# Fitting a minibinder to ribosomal-protein-alanine N-acetyltransferase

The surface covered by this minibinder spans strands, loops and part of a helix on ribosomal-protein-alanine N-acetyltransferase from Rhodobacterales. Leucines and aromatic rings lie among acidic side chains and arginines, so a partner meets both oily patches and charge.

The target sequence is: MSTPEDARPAAGPELDRLAAIHAASFPDHPRPWSAQEIRDILATSGAFLIELPQGFLIGRVLLDEAELLTVAVAPEARRQGIGAALLQGFIAKAALACATTAFLEVASDNAPAQALYARGGWQPAGRRRNYYAPGIDAVVLTRKLLPDNPG

The starting binder, 73 residues long, is: MTEVERLWEELEAAFEEFKRGNYRLNDRMLNLIAALGRNPDADKAALKAFYRRLRRWIWANPVPEPYRSHAQQ

Co-folded model of the target and the binder:
Amino acid sequence: MSTPEDARPAAGPELDRLAAIHAASFPDHPRPWSAQEIRDILATSGAFLIELPQGFLIGRVLLDEAELLTVAVAPEARRQGIGAALLQGFIAKAALACATTAFLEVASDNAPAQALYARGGWQPAGRRRNYYAPGIDAVVLTRKLLPDNPG
Amino acid sequence: MTEVERLWEELEAAFEEFKRGNYRLNDRMLNLIAALGRNPDADKAALKAFYRRLRRWIWANPVPEPYRSHAQQ
Repeated sequence: MSTPEDARPAAGPELDRLAAIHAASFPDHPRPWSAQEIRDILATSGAFLIELPQGFLIGRVLLDEAELLTVAVAPEARRQGIGAALLQGFIAKAALACATTAFLEVASDNAPAQALYARGGWQPAGRRRNYYAPGIDAVVLTRKLLPDNPG
Repeated sequence: MTEVERLWEELEAAFEEFKRGNYRLNDRMLNLIAALGRNPDADKAALKAFYRRLRRWIWANPVPEPYRSHAQQ
């Protein structure tokens, strides 16, 4: 096992479950993604899914860059380290796919997520004012990734 | 015309249509970027610069979900 999956996305019932977790996690901004949208994203080049019983993450590696496209943890399962475990999996999988840099966008009013990312070594790389709503910006964070092979 | 030149022409054309509102072309552009990235003759620095330009355009414009990434708790 050495390459990202040429993933065929999960079957319809699994996609519905992911969409339900996403909708519970994003009740306002951004809007939740549908099962069909999740299927379409996972079908794109370089996309991958990391799944735990009550949370999931979708990432993408293209060229030498990784993007965290979404991470969602069921609200009733938060504060159990699921988000941190998903992020750890993202870092590992992106590094195995030879990405050297990762990016993500997070709402400026999402203090729990920003604290999680700061603990994980993510640093500010940009900001889009009022992106989600008046006074709610999109914060771009970046993180360097270590090579899979020892250097 | 080489394959690299053909792929670049397709990528640039797709980007122009994407900017005009055909946001479903995002997936096609990602696939073209991946194909160029696998081609040993492609200029990787130019390709990386294009990919960053695409992402910056998405951020500067009212591109709908889910073509933008969002991290959540």

Every structure and binding outcome discussed here is computed rather than measured. Each variant is built from and compared with the reference, the best design so far, which is initially the starting binder. Residues belong to the binder unless identified as the target's.

## 1. Y67W+H70R

Problem: In helix 4, Y67 has no stable partner, while H70 lies against target P30 and Y132 and hydrogen-bonds with target L69, T70 and Y132. What happens when both are replaced?

Solution: The variant is predicted to bind much more weakly. It cannot be placed reliably, and this pair alone cannot tell us which substitution is responsible.

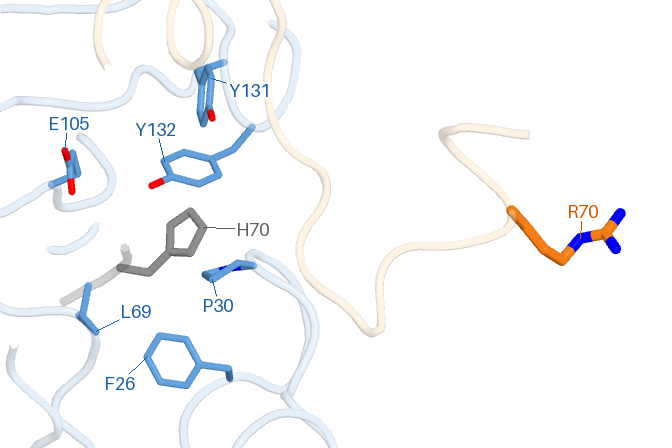
H70R is overlaid on the earlier pose near target P30, L69 and Y132, with the old side chain gray, the new one orange and target residues blue. In every panel, a dashed line is a polar contact in that particular model; only those that persist from model to model count as bonds in the text.

## 2. I33T+R68S

Problem: I33 in helix 2 rests on target L63, and R68 in helix 4 leans on and hydrogen-bonds to target Y131. Can small hydroxyl-bearing residues do these jobs?

Solution: The calculation strongly disfavors the pair and finds no dependable binding position. Lost hydrophobic contact, lost reach toward the tyrosine, or both could be the cause.

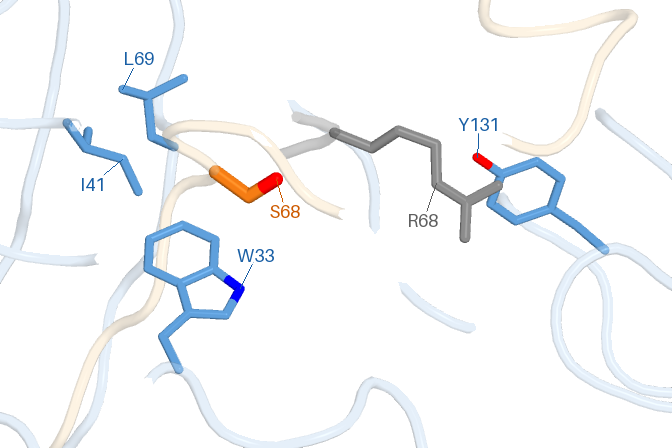
R68S is overlaid on the earlier pose near target W33, I41, L69 and Y131.

## 3. R55K+I58V

Problem: In helix 3, R55 forms a salt bridge with target E67 and lies against target F103, while I58 grazes target Y131. How much do two conservative substitutions matter?

Solution: This variant comes out far behind in the prediction, with its placement uncertain. Lysine keeps the charge but lacks arginine's flat guanidinium group, which may matter, although the smaller valine could also contribute.

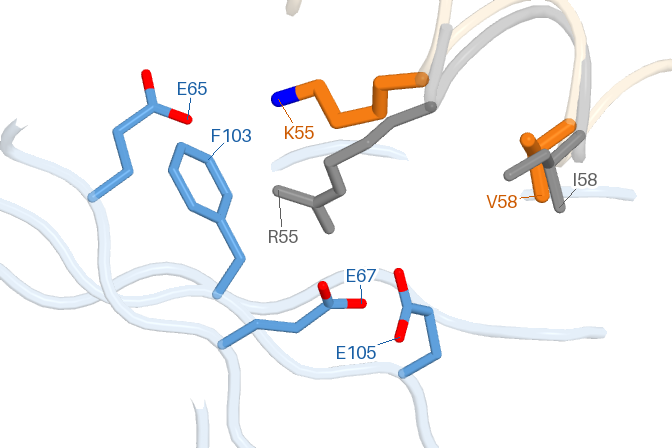
R55K+I58V is overlaid on the earlier pose near target E65, E67, F103 and E105.

## 4. H70R

Problem: H70 sets its ring against target P30 and Y132, and its backbone bonds to target L69 and T70. What does arginine do here alone?

Solution: It is predicted to weaken binding greatly, and no trustworthy arrangement emerges. In this pose, the site probably suits a compact ring better than a long, charged chain. H70R could therefore account for the result of variant 1.

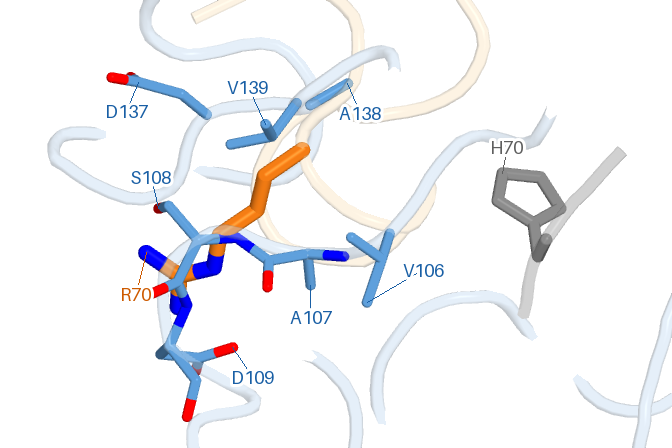
H70R is overlaid on the earlier pose, with target V106, S108, D109 and D137 among the residues drawn.

## 5. A34G

Problem: A34 in helix 2 lightly brushes target S45 and L62. What follows from removing its methyl group?

Solution: The variant is predicted to bind more tightly and becomes the reference. Glycine brushes the same residues, and N31 loses its hydrogen bond to the side chain of target S45. These contacts do not explain the gain, and glycine usually costs helix stability.

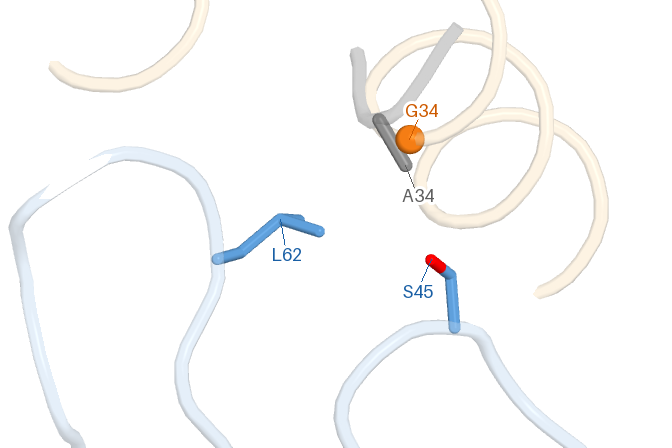
A34G is shown beside target S45 and L62.

## 6. Y51K

Problem: Y51 in helix 3 covers target L62 and L63. Can lysine stand in for the ring?

Solution: Predicted binding is much weaker, and the binder has no well-defined position. The leucines probably need a broad nonpolar face, which a slender, charged chain cannot offer.

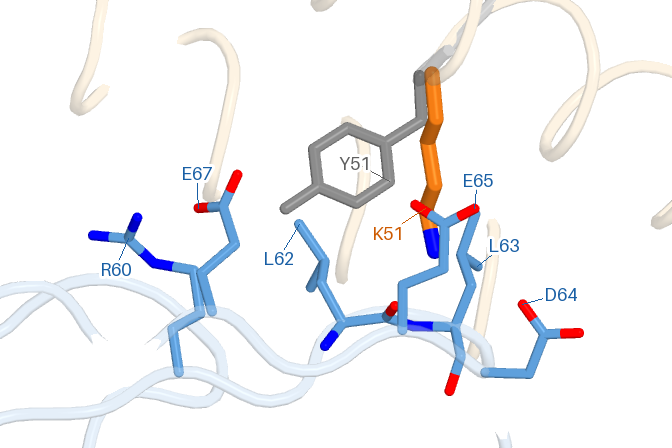
Y51K is overlaid on the earlier pose near target L62, L63, D64 and E65.

## 7. R55E

Problem: In the current reference, R55 makes its salt bridge with target E65. What does reversing its charge do?

Solution: The substitution is heavily disfavored by the calculation, which cannot settle on a complex. A glutamate would probably exchange attraction for repulsion near target E65 and E67.

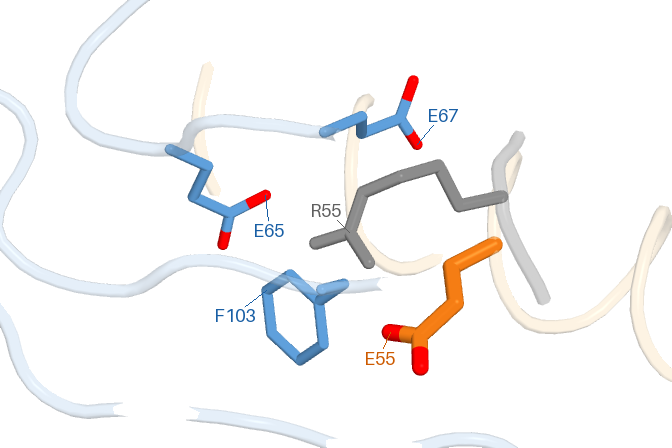
R55E is overlaid on the earlier pose near target E65, E67 and F103.

## 8. Q72E

Problem: Q72 in helix 4 touches target F26 and hydrogen-bonds to target N110. Does an acid of nearly the same shape serve?

Solution: Q72E is predicted to bind far more weakly, without a reliable placement. Glutamate loses the amide's hydrogen-bond donor and adds a charge that may be costly beside a phenylalanine.

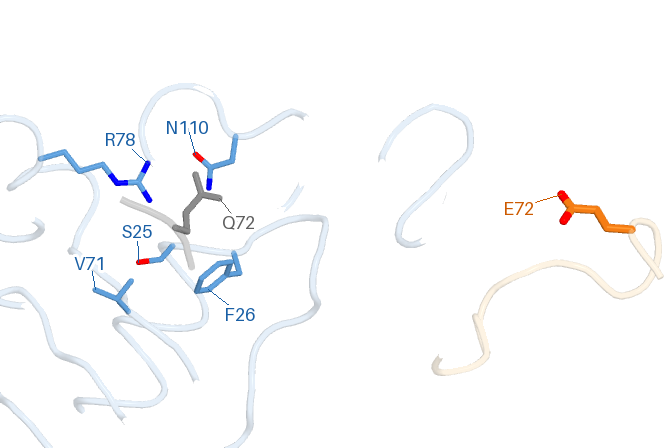
Q72E is overlaid on the earlier pose near target S25, F26, V71 and N110.

## 9. N31M+A60V

Problem: N31 in helix 2 hydrogen-bonds to the backbone of target S45, and the backbone of A60 in helix 3 bonds to target R128. How do more hydrophobic residues fare?

Solution: The pair falls far behind in the prediction. Both positions keep only glancing contact with their partners. Elsewhere, binder E65 leaves target P30, and R68 loses its hydrogen bond to target Y131. Lost polar contacts are a plausible cause, but neither substitution can be singled out.

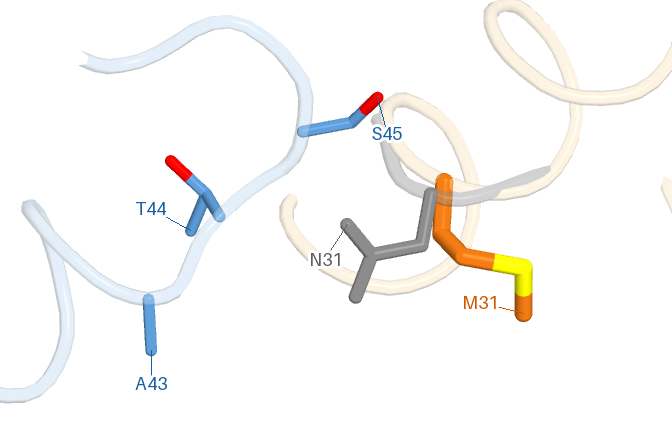
N31M is shown beside target A43, T44 and S45.

## 10. Q72N

Problem: Q72 reaches target F26 and N110. What if its amide sits on a chain one carbon shorter?

Solution: This is predicted to weaken binding sharply, leaving the binder's position unresolved. Together with Q72E, it suggests that this pose needs both glutamine's length and its neutral amide.

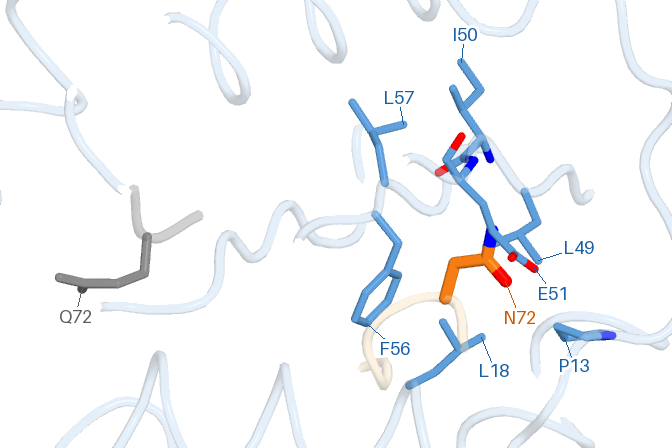
Q72N is overlaid on the earlier pose, with target L18, L49, F56 and L57 among the residues drawn.

## 11. W59E

Problem: W59 in helix 3 nestles among target E105, R127, R128, A138 and V140, with its backbone bonded to target R128. Could glutamate suit a site with arginines nearby?

Solution: The calculation disfavors it by a wide margin and yields no credible docked arrangement. Any attraction to arginine seems outweighed by the loss of the large ring, and perhaps by repulsion from target E105.

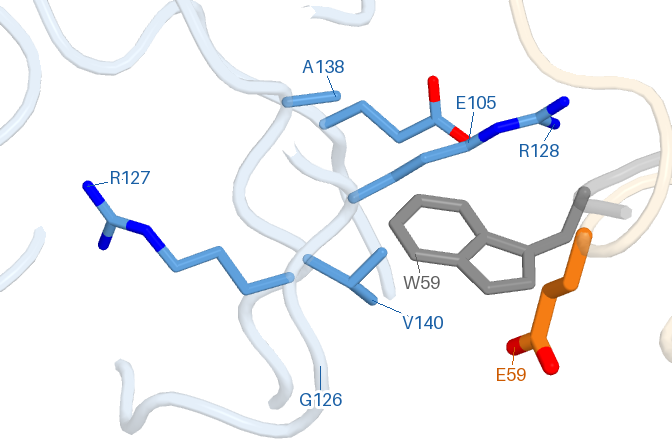
W59E is overlaid on the earlier pose near target E105, R127, R128 and V140.

## 12. L30F

Problem: L30 in helix 2 fits against target T44, R60 and L62. What does a larger hydrophobic residue bring?

Solution: The variant is predicted to bind more weakly. Phenylalanine keeps contact with target R60 and L62 but loses target T44, suggesting that branched leucine matches this surface better than a flat ring.

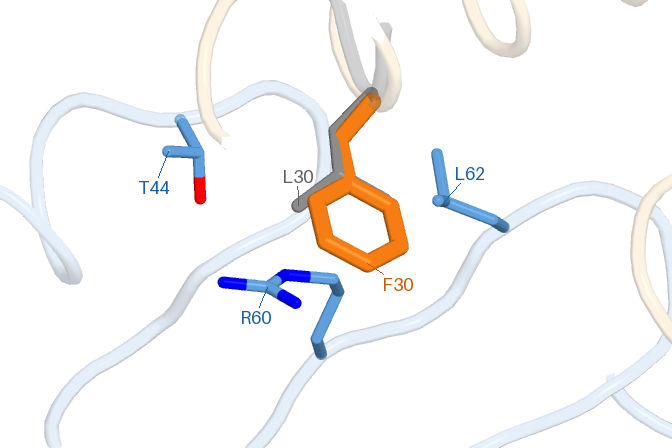
L30F is shown with target T44, R60 and L62.

## 13. G37E

Problem: G37 in helix 2 only skims target L63. What happens when it acquires a long, acidic side chain?

Solution: G37E comes out ahead in the prediction and joins A34G in the reference. The glutamate lies along target L63 and hydrogen-bonds to its backbone. N31 regains its bond to the side chain of target S45, while I33 loses contact with target L63. Glutamate probably helps by pairing a nonpolar stem with a hydrogen-bonding tip.

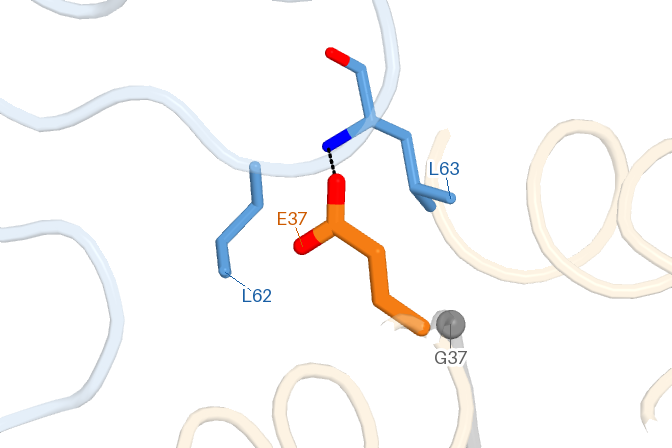
G37E is shown beside target L62 and L63.

## 14. W59E

Problem: W59 now contacts target F103, R128 and V140, and hydrogen-bonds to target E105 and, through its backbone, target R128. Does the updated reference accept glutamate here?

Solution: Again the variant is predicted to bind much more weakly. The binder moves, and the glutamate retains contact only with target R128. Similar outcomes in two backgrounds suggest that the ring's broad packing is hard to spare.

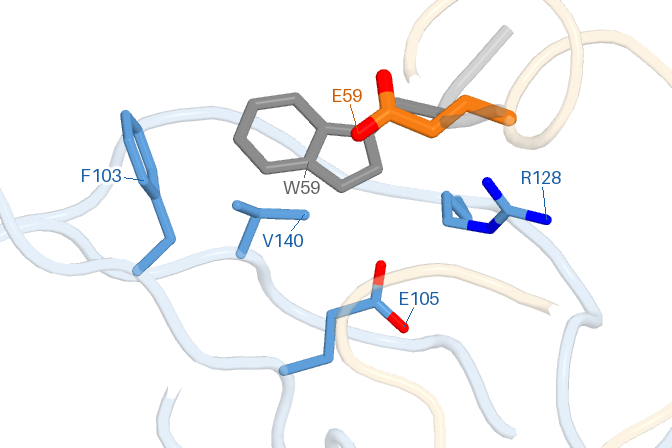
W59E is shown with target F103, E105, R128 and V140.

## 15. P62N+Y67W

Problem: Neither P62, in the loop after helix 3, nor Y67 in helix 4 touches the target consistently. Does replacing them make a difference?

Solution: The pair is predicted to strengthen binding, and both substitutions enter the reference. The binder settles differently, with N62 hydrogen-bonded to target R128 and W67 against target W33 and L69. A more flexible polar loop and a larger ring may each help, but their contributions cannot be separated. Variant 1 also carried Y67W, a reminder that a pair's outcome need not describe each member.

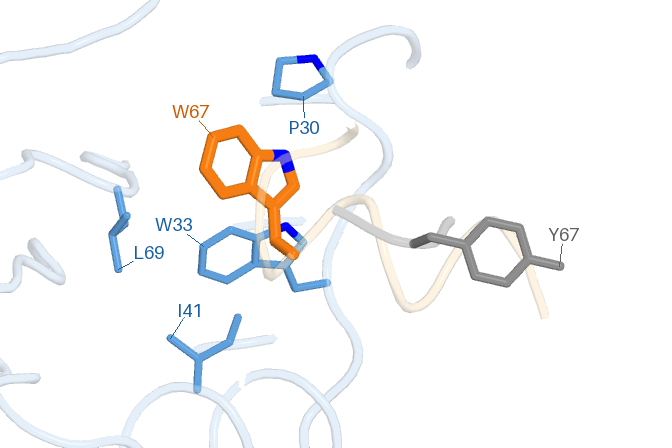
Y67W is shown near target P30, W33, I41 and L69, with the old binder overlaid on the new pose.

## 16. H70R

Problem: H70 now rests against target E37. How does arginine fare in this setting?

Solution: Predicted binding is essentially unchanged, so the reference keeps histidine. Arginine finds no lasting partner. The contrast with variant 4 probably arises because position 70 has left its snug site by target P30 and Y132.

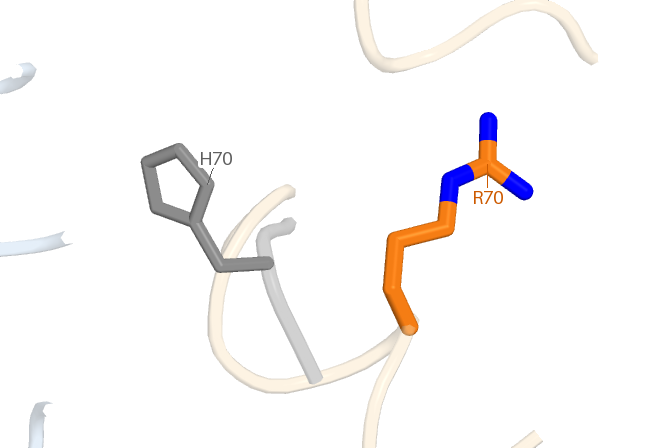
H70R is shown with the old binder overlaid on the new pose and no target residue near enough to draw.

## 17. E17R

Problem: E17 in helix 1 has no persistent contact with the target. Does reversing its charge matter?

Solution: The variant comes out about level in the prediction and is not kept. Arginine also makes no regular contact, presumably because this position lies away from the interface.

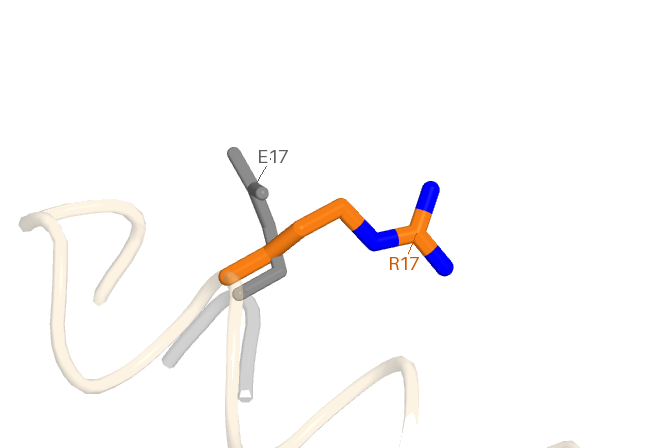
E17R is shown with no target residue close enough to draw.

## What this target wants from a binder

The best design carries A34G+G37E+P62N+Y67W. It is predicted to bind far more tightly than the starting binder, and its interface is modelled with confidence.

Its sequence is: MTEVERLWEELEAAFEEFKRGNYRLNDRMLNLIGALERNPDADKAALKAFYRRLRRWIWANNVPEPWRSHAQQ

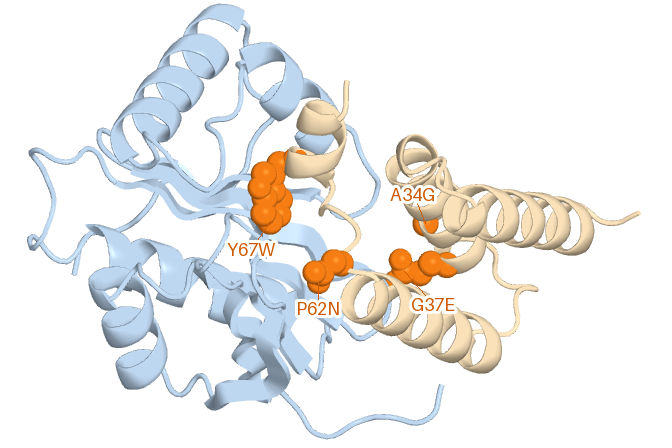
The final complex shows the target in pale blue and the binder in pale orange, with side chains that differ from the start as orange spheres.

The predictions favor hydrophobic cover over target L62 and L63, supplied by leucines at binder positions 30 and 47 and an aromatic ring at 51. Around that patch, N31 hydrogen-bonds to target S45, and glutamate at 37 reaches the backbone of target L63. Glycine at 34 is favored for reasons the contacts leave open.

The acidic stretch appears to suit arginine: in the final model, R52 pairs with target D64 and R55 with target E67. Tryptophan at 59 spans target F103, R128 and V140 while bonding to target E105. Asparagine at 62 and tryptophan at 67 are favored together, engaging target R128 and the patch at target W33 and L69, respectively.

The calculations argue against lysine at 51, glutamate at 55 or 59, and phenylalanine at 30, as well as the pairs I33T+R68S, R55K+I58V and N31M+A60V. H70 and Q72 are sensitive in the earlier pose, yet in the final one position 70 tolerates arginine and Q72 is no longer a main contact. What the predictions favor at a position therefore needs checking again whenever the binder moves.